The binder covered a stretch of strands on a putative bacterial transposase, together with a neighbouring loop and helix. Two binder helices lay across this surface.

Target sequence: MAKRTRHATYNTNYHLVWCPKFRRPVLAGDVGKRLAELLPEYVRALDGEVIDLVVQPDHVHLFASFPPDLAISQIVYRLKGASARQLRKEFPHLKSRLPSLWTRSYYVGTAGNVSAATIQRYIDAQKGR

Starting binder, 82 residues: QERSLSEEDLKELAKLLNRMNALMSKIYEKKGASSPKFKKIFSLKTKLISALLEIADSGDGGDNEEFFRDFDRELRDIEKSQ

Co-folded model of the target and the binder:
């Protein structure tokens, strides 16, 4: 009997942006350098590929490709969780001075259209608690 | 003089981001992410999103018309480059 043939699996490209808690500029210097080393490892562990990565003192831009079967919320959850655990372990001031490393929110962009409402929601989320 | 992003500003920003997204998608499909043109557009998009974070912090967008025009010009220059 004939087997179904599967031919195409499309990765999805995401532009992810997120910030430290209270948007504190804690990613300067050695912390940022270390984050730039860690994130590609975590992305590869999720079967993804880093396309480009920018770490700034108060936020992270990650452009990465992931298999289409991974939910973006799970990707972000794992990247934030793994990086927070490791960075707080290596840099104790991130543990003693912040209740958590990252905000809960993030920006995600794909190849799709962006509306004015989506941009406003992102801006409003950055004013958060 | 304090201003937030107007509805007109949000529409211009959306148009600019959508153009960047469309160009990146087209280039990626044909040449992949290693393309210098793709990387230049990503860098420009990164700068734009970083500026949004600054606006969110201050609540003051300043004079946004020239700001958006500068990004649009730079994007068009990248589009025309080799």

All structures and outcomes here were computed, and none was tested by experiment. Every edit was made to the binder, starting from the best design so far.

## Round 1: L10D and F42L

What L10D and F42L did was reduce predicted binding. In the first helix, L10 had rested on target A116, I119 and Q120; in the second, F42 had covered target H15, D52 and F63. The variant could not be placed reliably, but a charge on a greasy patch and the loss of a broad ring were both plausible costs. Neither edit was kept.

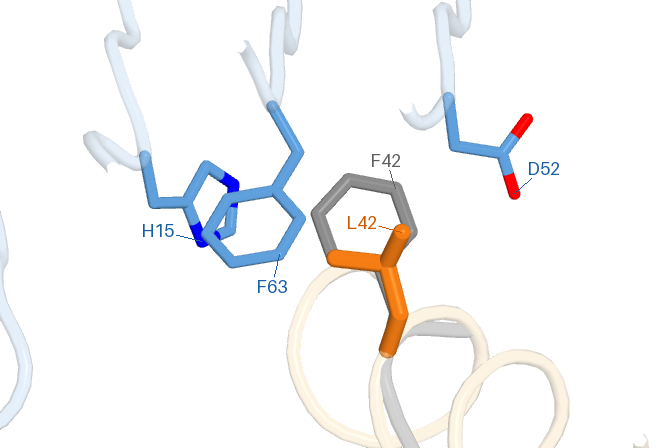
F42L, laid onto the earlier pose by target H15, D52 and F63, with the old side chain gray, the new one orange and target residues blue. In every panel, a dashed line is a polar contact in that particular model; some don't hold up in repeat predictions, and the text doesn't count them.

## Round 2: I49L

Against the best design so far, I49L likely won on binding by a wide margin. This second-helix residue left target V17 and Y107, stayed on H61 and reached Y122, to which its backbone hydrogen-bonded. Leucine branches farther from the backbone than isoleucine, which may have let it fit between the target's strands and helix. It was carried forward.

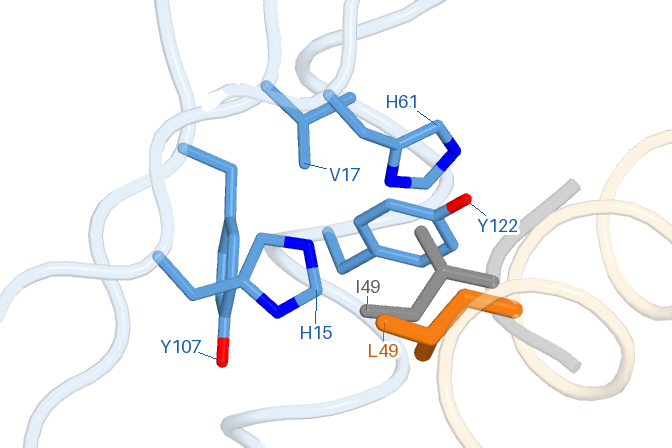
I49L among target H15, V17, H61, Y107 and Y122.

## Round 3: N21L, S25N and K31E

With N21L, S25N and K31E, all in the first helix, modelled binding dropped sharply. L21 settled against target G109, T110 and A111, N25 hydrogen-bonded to target N13, and position 31 had no lasting contact either way. Although binder T46 lost target V54, the contacts hardly explained so large a fall. The set was discarded.

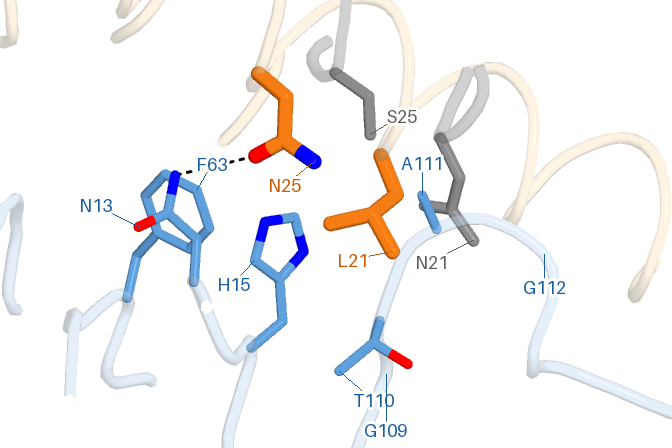
N21L and S25N near target N13, F63, G109, T110 and A111.

## Round 4: S25N, F38L and T46V

The binder with S25N, F38L and T46V was expected to bind more avidly than the best design so far. Where serine had grazed target A111, the longer N25 hydrogen-bonded to N13. In the second helix, L38 kept target I51 and F63, and V46 kept V54 and H61, trading a hydroxyl for a methyl that may have suited those partners. Binder Y28 also gained a hydrogen bond to target E49. All three edits were kept, with credit undivided.

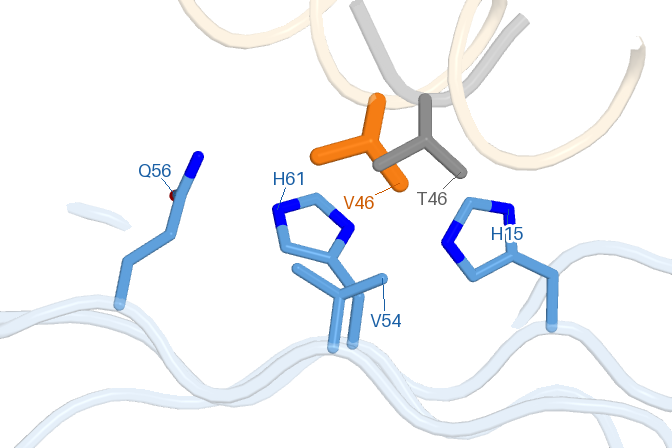
T46V beside target H15, V54, Q56 and H61.

## Round 5: A14E, L17I and L53Y

A14E, L17I and L53Y yielded a looser predicted binder. In the first helix, E14 lost target V114, while I17 kept leucine's partners. In the second, Y53 left target Y122 and I123 for H59, retaining Q126. Binder L10 and L49 also lost contacts with the target helix, suggesting a poorer seat there. The edits were dropped.

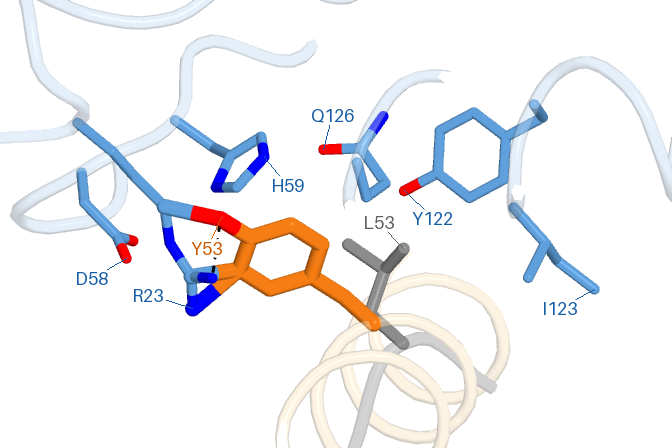
L53Y near target H59, Y122, I123 and Q126.

## Round 6: A33M

What A33M did was leave predicted binding about as it was. The loop alanine had touched target I51, whereas methionine only brushed E49. Binder S34 took over the I51 contact, perhaps compensating. Alanine stayed.

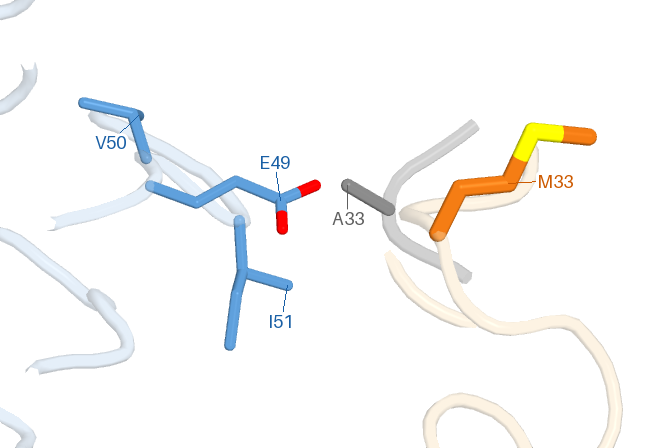
A33M beside target E49, V50 and I51.

## Round 7: N25T, L53I and G61K

Against the best design so far, N25T, L53I and G61K likely tied on binding. T25 gave up the hydrogen bond to target N13, I53 kept target Y122, I123 and Q126, and binder loop position 61 stayed out of steady contact. The N13 bond thus seemed dispensable, unless another edit offset its loss. None was kept.

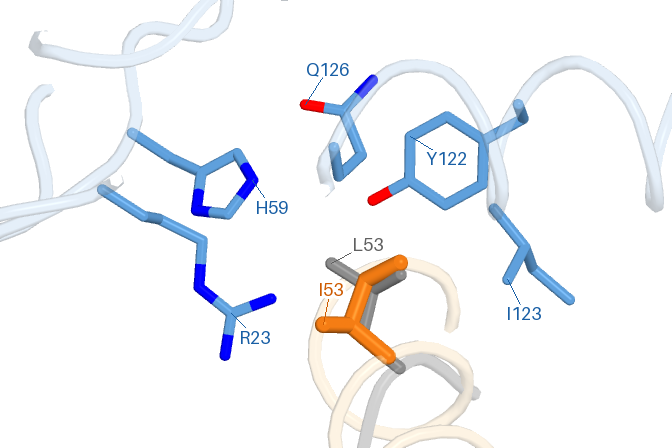
L53I against target Y122, I123 and Q126.

## Round 8: N21L and L52V

With N21L and L52V, modelled binding rose. Asparagine had only skimmed the target loop, but L21 lay against target F63 and T110. In the second helix, V52 met target I123, where leucine had merely grazed I119. Closer nonpolar packing probably helped, and both were kept. N21L and S25N had now each appeared in an improvement, so round 3's fall may have come from K31E or from that particular combination.

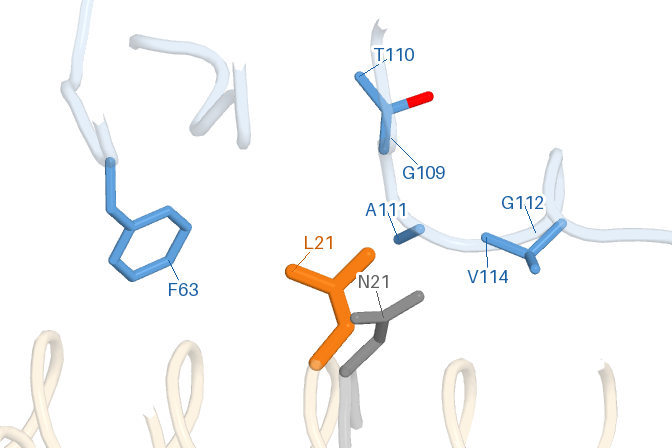
N21L near target F63, G109, T110, A111 and V114.

## Round 9: A56L

The binder with A56L was expected to bind far less avidly than the best design so far. This second-helix leucine pressed on target I123, which alanine had scarcely reached, but binder L53 lost I123 and binder L21 lost target F63. The added bulk probably displaced its neighbours. Alanine was retained.

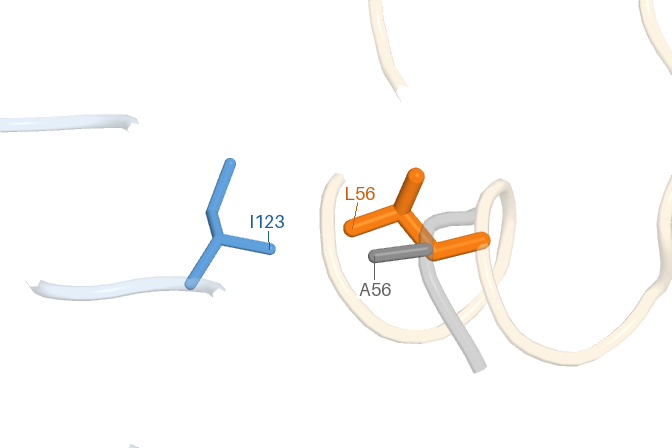
A56L beside target I123.

## Round 10: K11N and V46Y

K11N and V46Y yielded a looser predicted binder. First-helix position 11 only brushed target A116 either way. Y46 kept target V54 and H61 and hydrogen-bonded to Q56, but binder S50 lost its own bond to Q56, and binder L21 lost target F63. The ring may have crowded a site that valine already filled. Both were dropped.

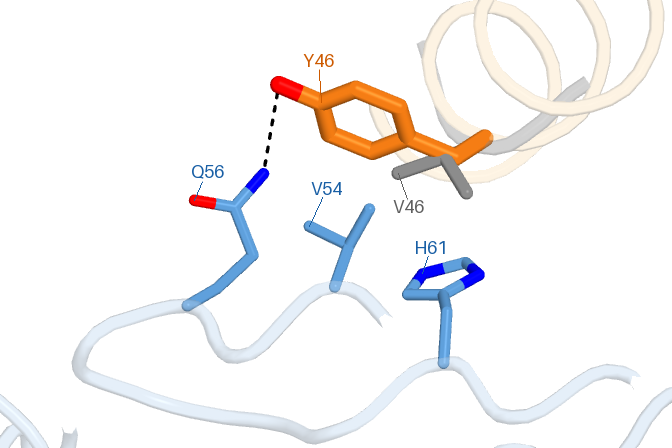
V46Y among target V54, Q56 and H61.

## Round 11: S50D and L53I

What S50D and L53I did was leave predicted binding essentially unchanged. Second-helix S50 had hydrogen-bonded to target Q56; aspartate added H59 and H61, whose rings can donate bonds to a carboxylate. I53 kept leucine's partners. Binder D57 lost its salt bridge to target R23, possibly cancelling any gain. The pair was not adopted.

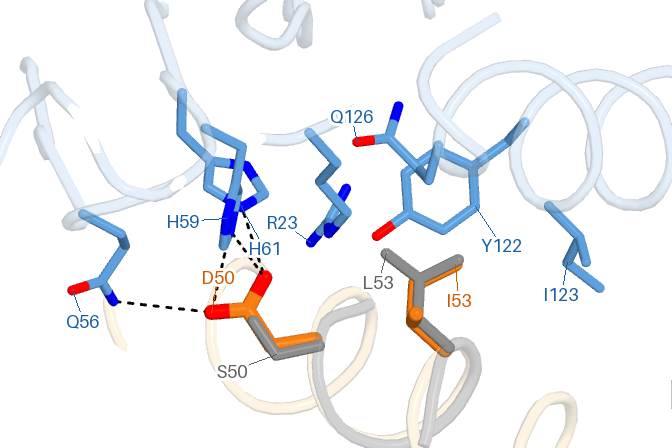
S50D and L53I near target Q56, H59, H61, Y122, I123 and Q126.

## Round 12: L53A and D57K

Against the best design so far, L53A and D57K likely lost on binding. The short A53 no longer reached target I123, and second-helix K57 gave up the salt bridge to target R23. That bridge had vanished in round 11 with no net cost, so lost packing or a positive charge near arginine seemed likelier causes. Neither was kept.

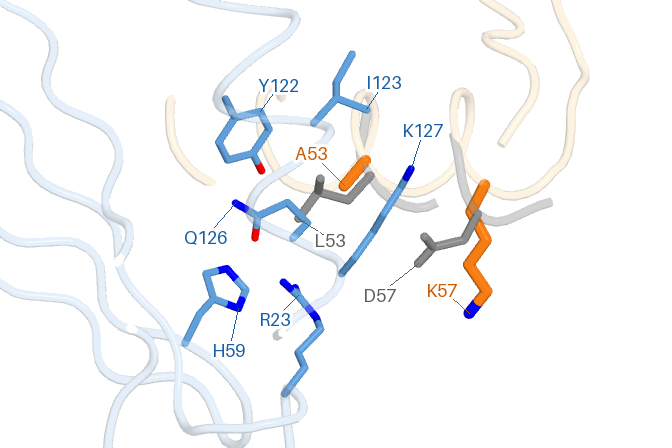
L53A and D57K near target R23, Y122, I123 and Q126.

## Round 13: L53I

With L53I alone, modelled binding held steady. Isoleucine met the same target Y122, I123 and Q126, so this site apparently accepted either branching pattern. Leucine stayed.

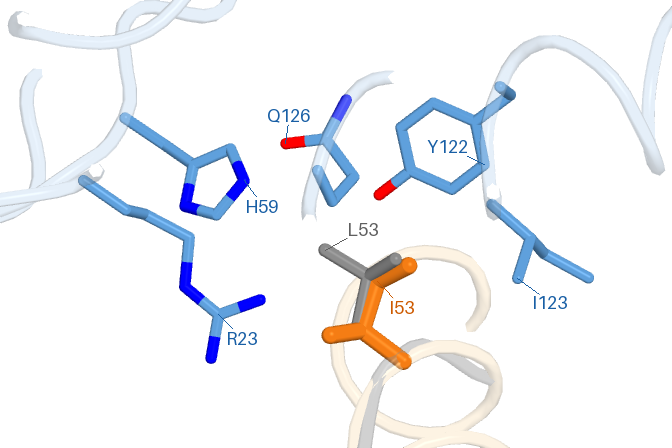
L53I beside target Y122, I123 and Q126.

## Round 14: L17D and L49K

The binder with L17D and L49K was expected to bind about as avidly as the best design so far. D17 kept target V114 but lost I119. K49 left target H61, held Y122, reached H15 and hydrogen-bonded to Y107. Lysine's long carbon stem may have stood in for leucine while its tip found a polar partner. The edits were not adopted.

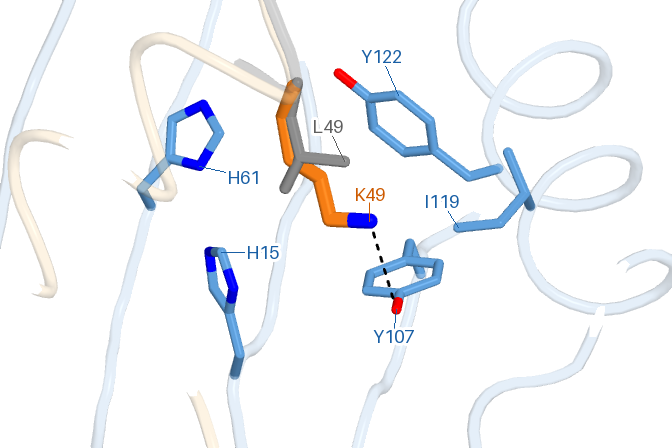
L49K among target H15, H61, Y107 and Y122.

## Round 15: L21F, K39W and L49H

L21F, K39W and L49H yielded a looser predicted binder. F21 spread over the target loop and H15 but left F63. Second-helix W39 touched target D52 without lysine's salt bridge, and H49 added target V17 and H59. Binder F42 lost target H15, suggesting that the new rings disturbed existing packing. All were dropped.

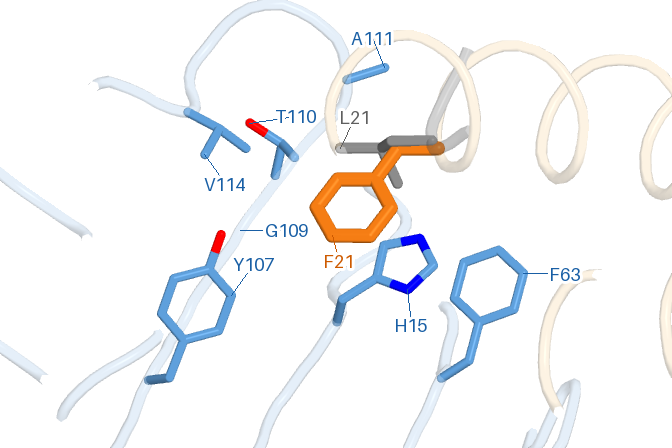
L21F near target H15, F63, G109, T110, A111 and V114.

## Round 16: K45S, S50D and L53I

What K45S, S50D and L53I did was boost predicted binding. Second-helix K45 had leaned on and hydrogen-bonded to target H15, which serine scarcely touched. D50 bonded to target H59 and H61, and I53 kept leucine's partners. Since those two edits had tied in round 11, K45S made the difference in their company. Removing a long, flexible lysine may have eased the fit, though the contacts left the cause unclear. All three were carried forward.

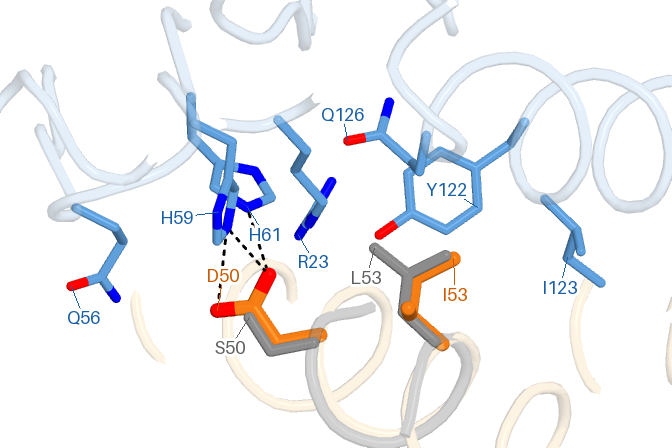
S50D and L53I by target H59, H61, Y122, I123 and Q126.

## Round 17: K11E

Against the best design so far, K11E likely tied on binding. Both side chains only grazed target A116, so the reversed charge presumably faced mostly solvent. Lysine stayed.

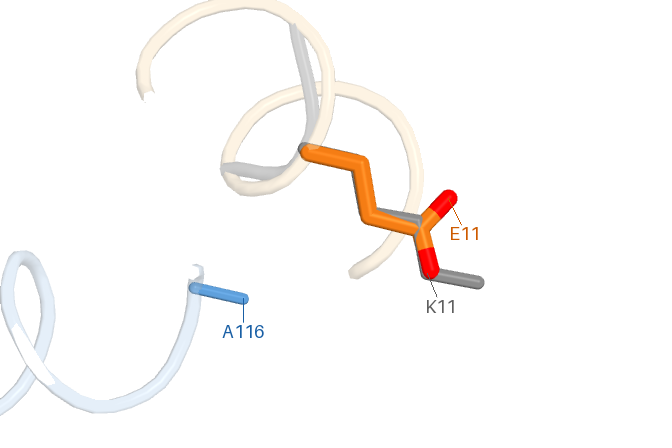
K11E near target A116.

## Round 18: E29R, V46A and I53V

With E29R, V46A and I53V, modelled binding held steady. First-helix position 29 lost its faint touch on target R4, A46 lost target V54, and V53 lost target I123. Binder L17 regained target I119, perhaps offsetting the smaller side chains. None was kept.

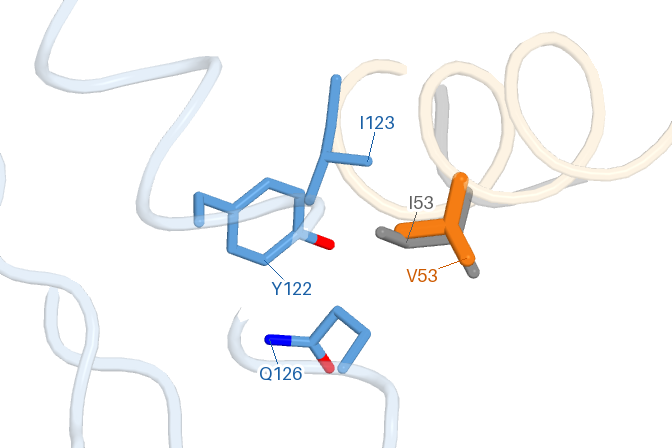
I53V beside target Y122, I123 and Q126.

## What the target wanted

The best design overall came from round 16. It carried N21L, S25N, F38L, K45S, T46V, I49L, S50D, L52V and L53I, and was predicted to bind far better than the start.

Final binder: QERSLSEEDLKELAKLLNRMLALMNKIYEKKGASSPKLKKIFSLSVKLLDAVIEIADSGDGGDNEEFFRDFDRELRDIEKSQ

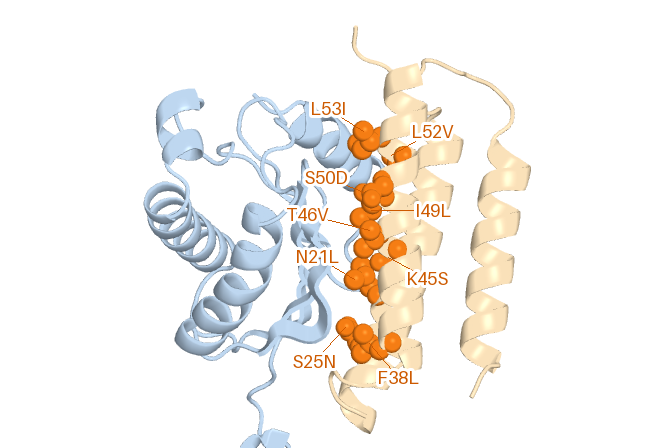
The final complex, with the target pale blue, the binder pale orange and side chains that differ from the start as orange spheres.

The predictions favored moderately sized nonpolar side chains on the target helix: binder L10 and L13 at I119, V52 and leucine or isoleucine at position 53 against Y122 and I123, and a small A56 beside them. Leucine at binder position 49, spanning target H61 and Y122, gave the clearest single gain, although lysine was tolerated in one pairing.

Across the target strands, the favored design placed L21 and M24 on F63, Y28 and L38 on I51, aromatic F42 over H15 and F63, compact V46 on V54, and a short S45 near H15. Its polar links ran from binder N18 to the target loop backbone, N25 to target N13, Y28 to target E49, K39 to target D52, and D50 to target H59 and H61, though none was shown to be essential.

The plainest thing to avoid was bulk at binder position 56. New rings at 21, 46, 49 and 53, aspartate at 10 with leucine at 42, and alanine at 53 with lysine at 57 also appeared in weaker predicted binders, always in combinations that left individual blame uncertain. Added contacts often came at a neighbour's expense, and the predictions favored side chains that fitted together.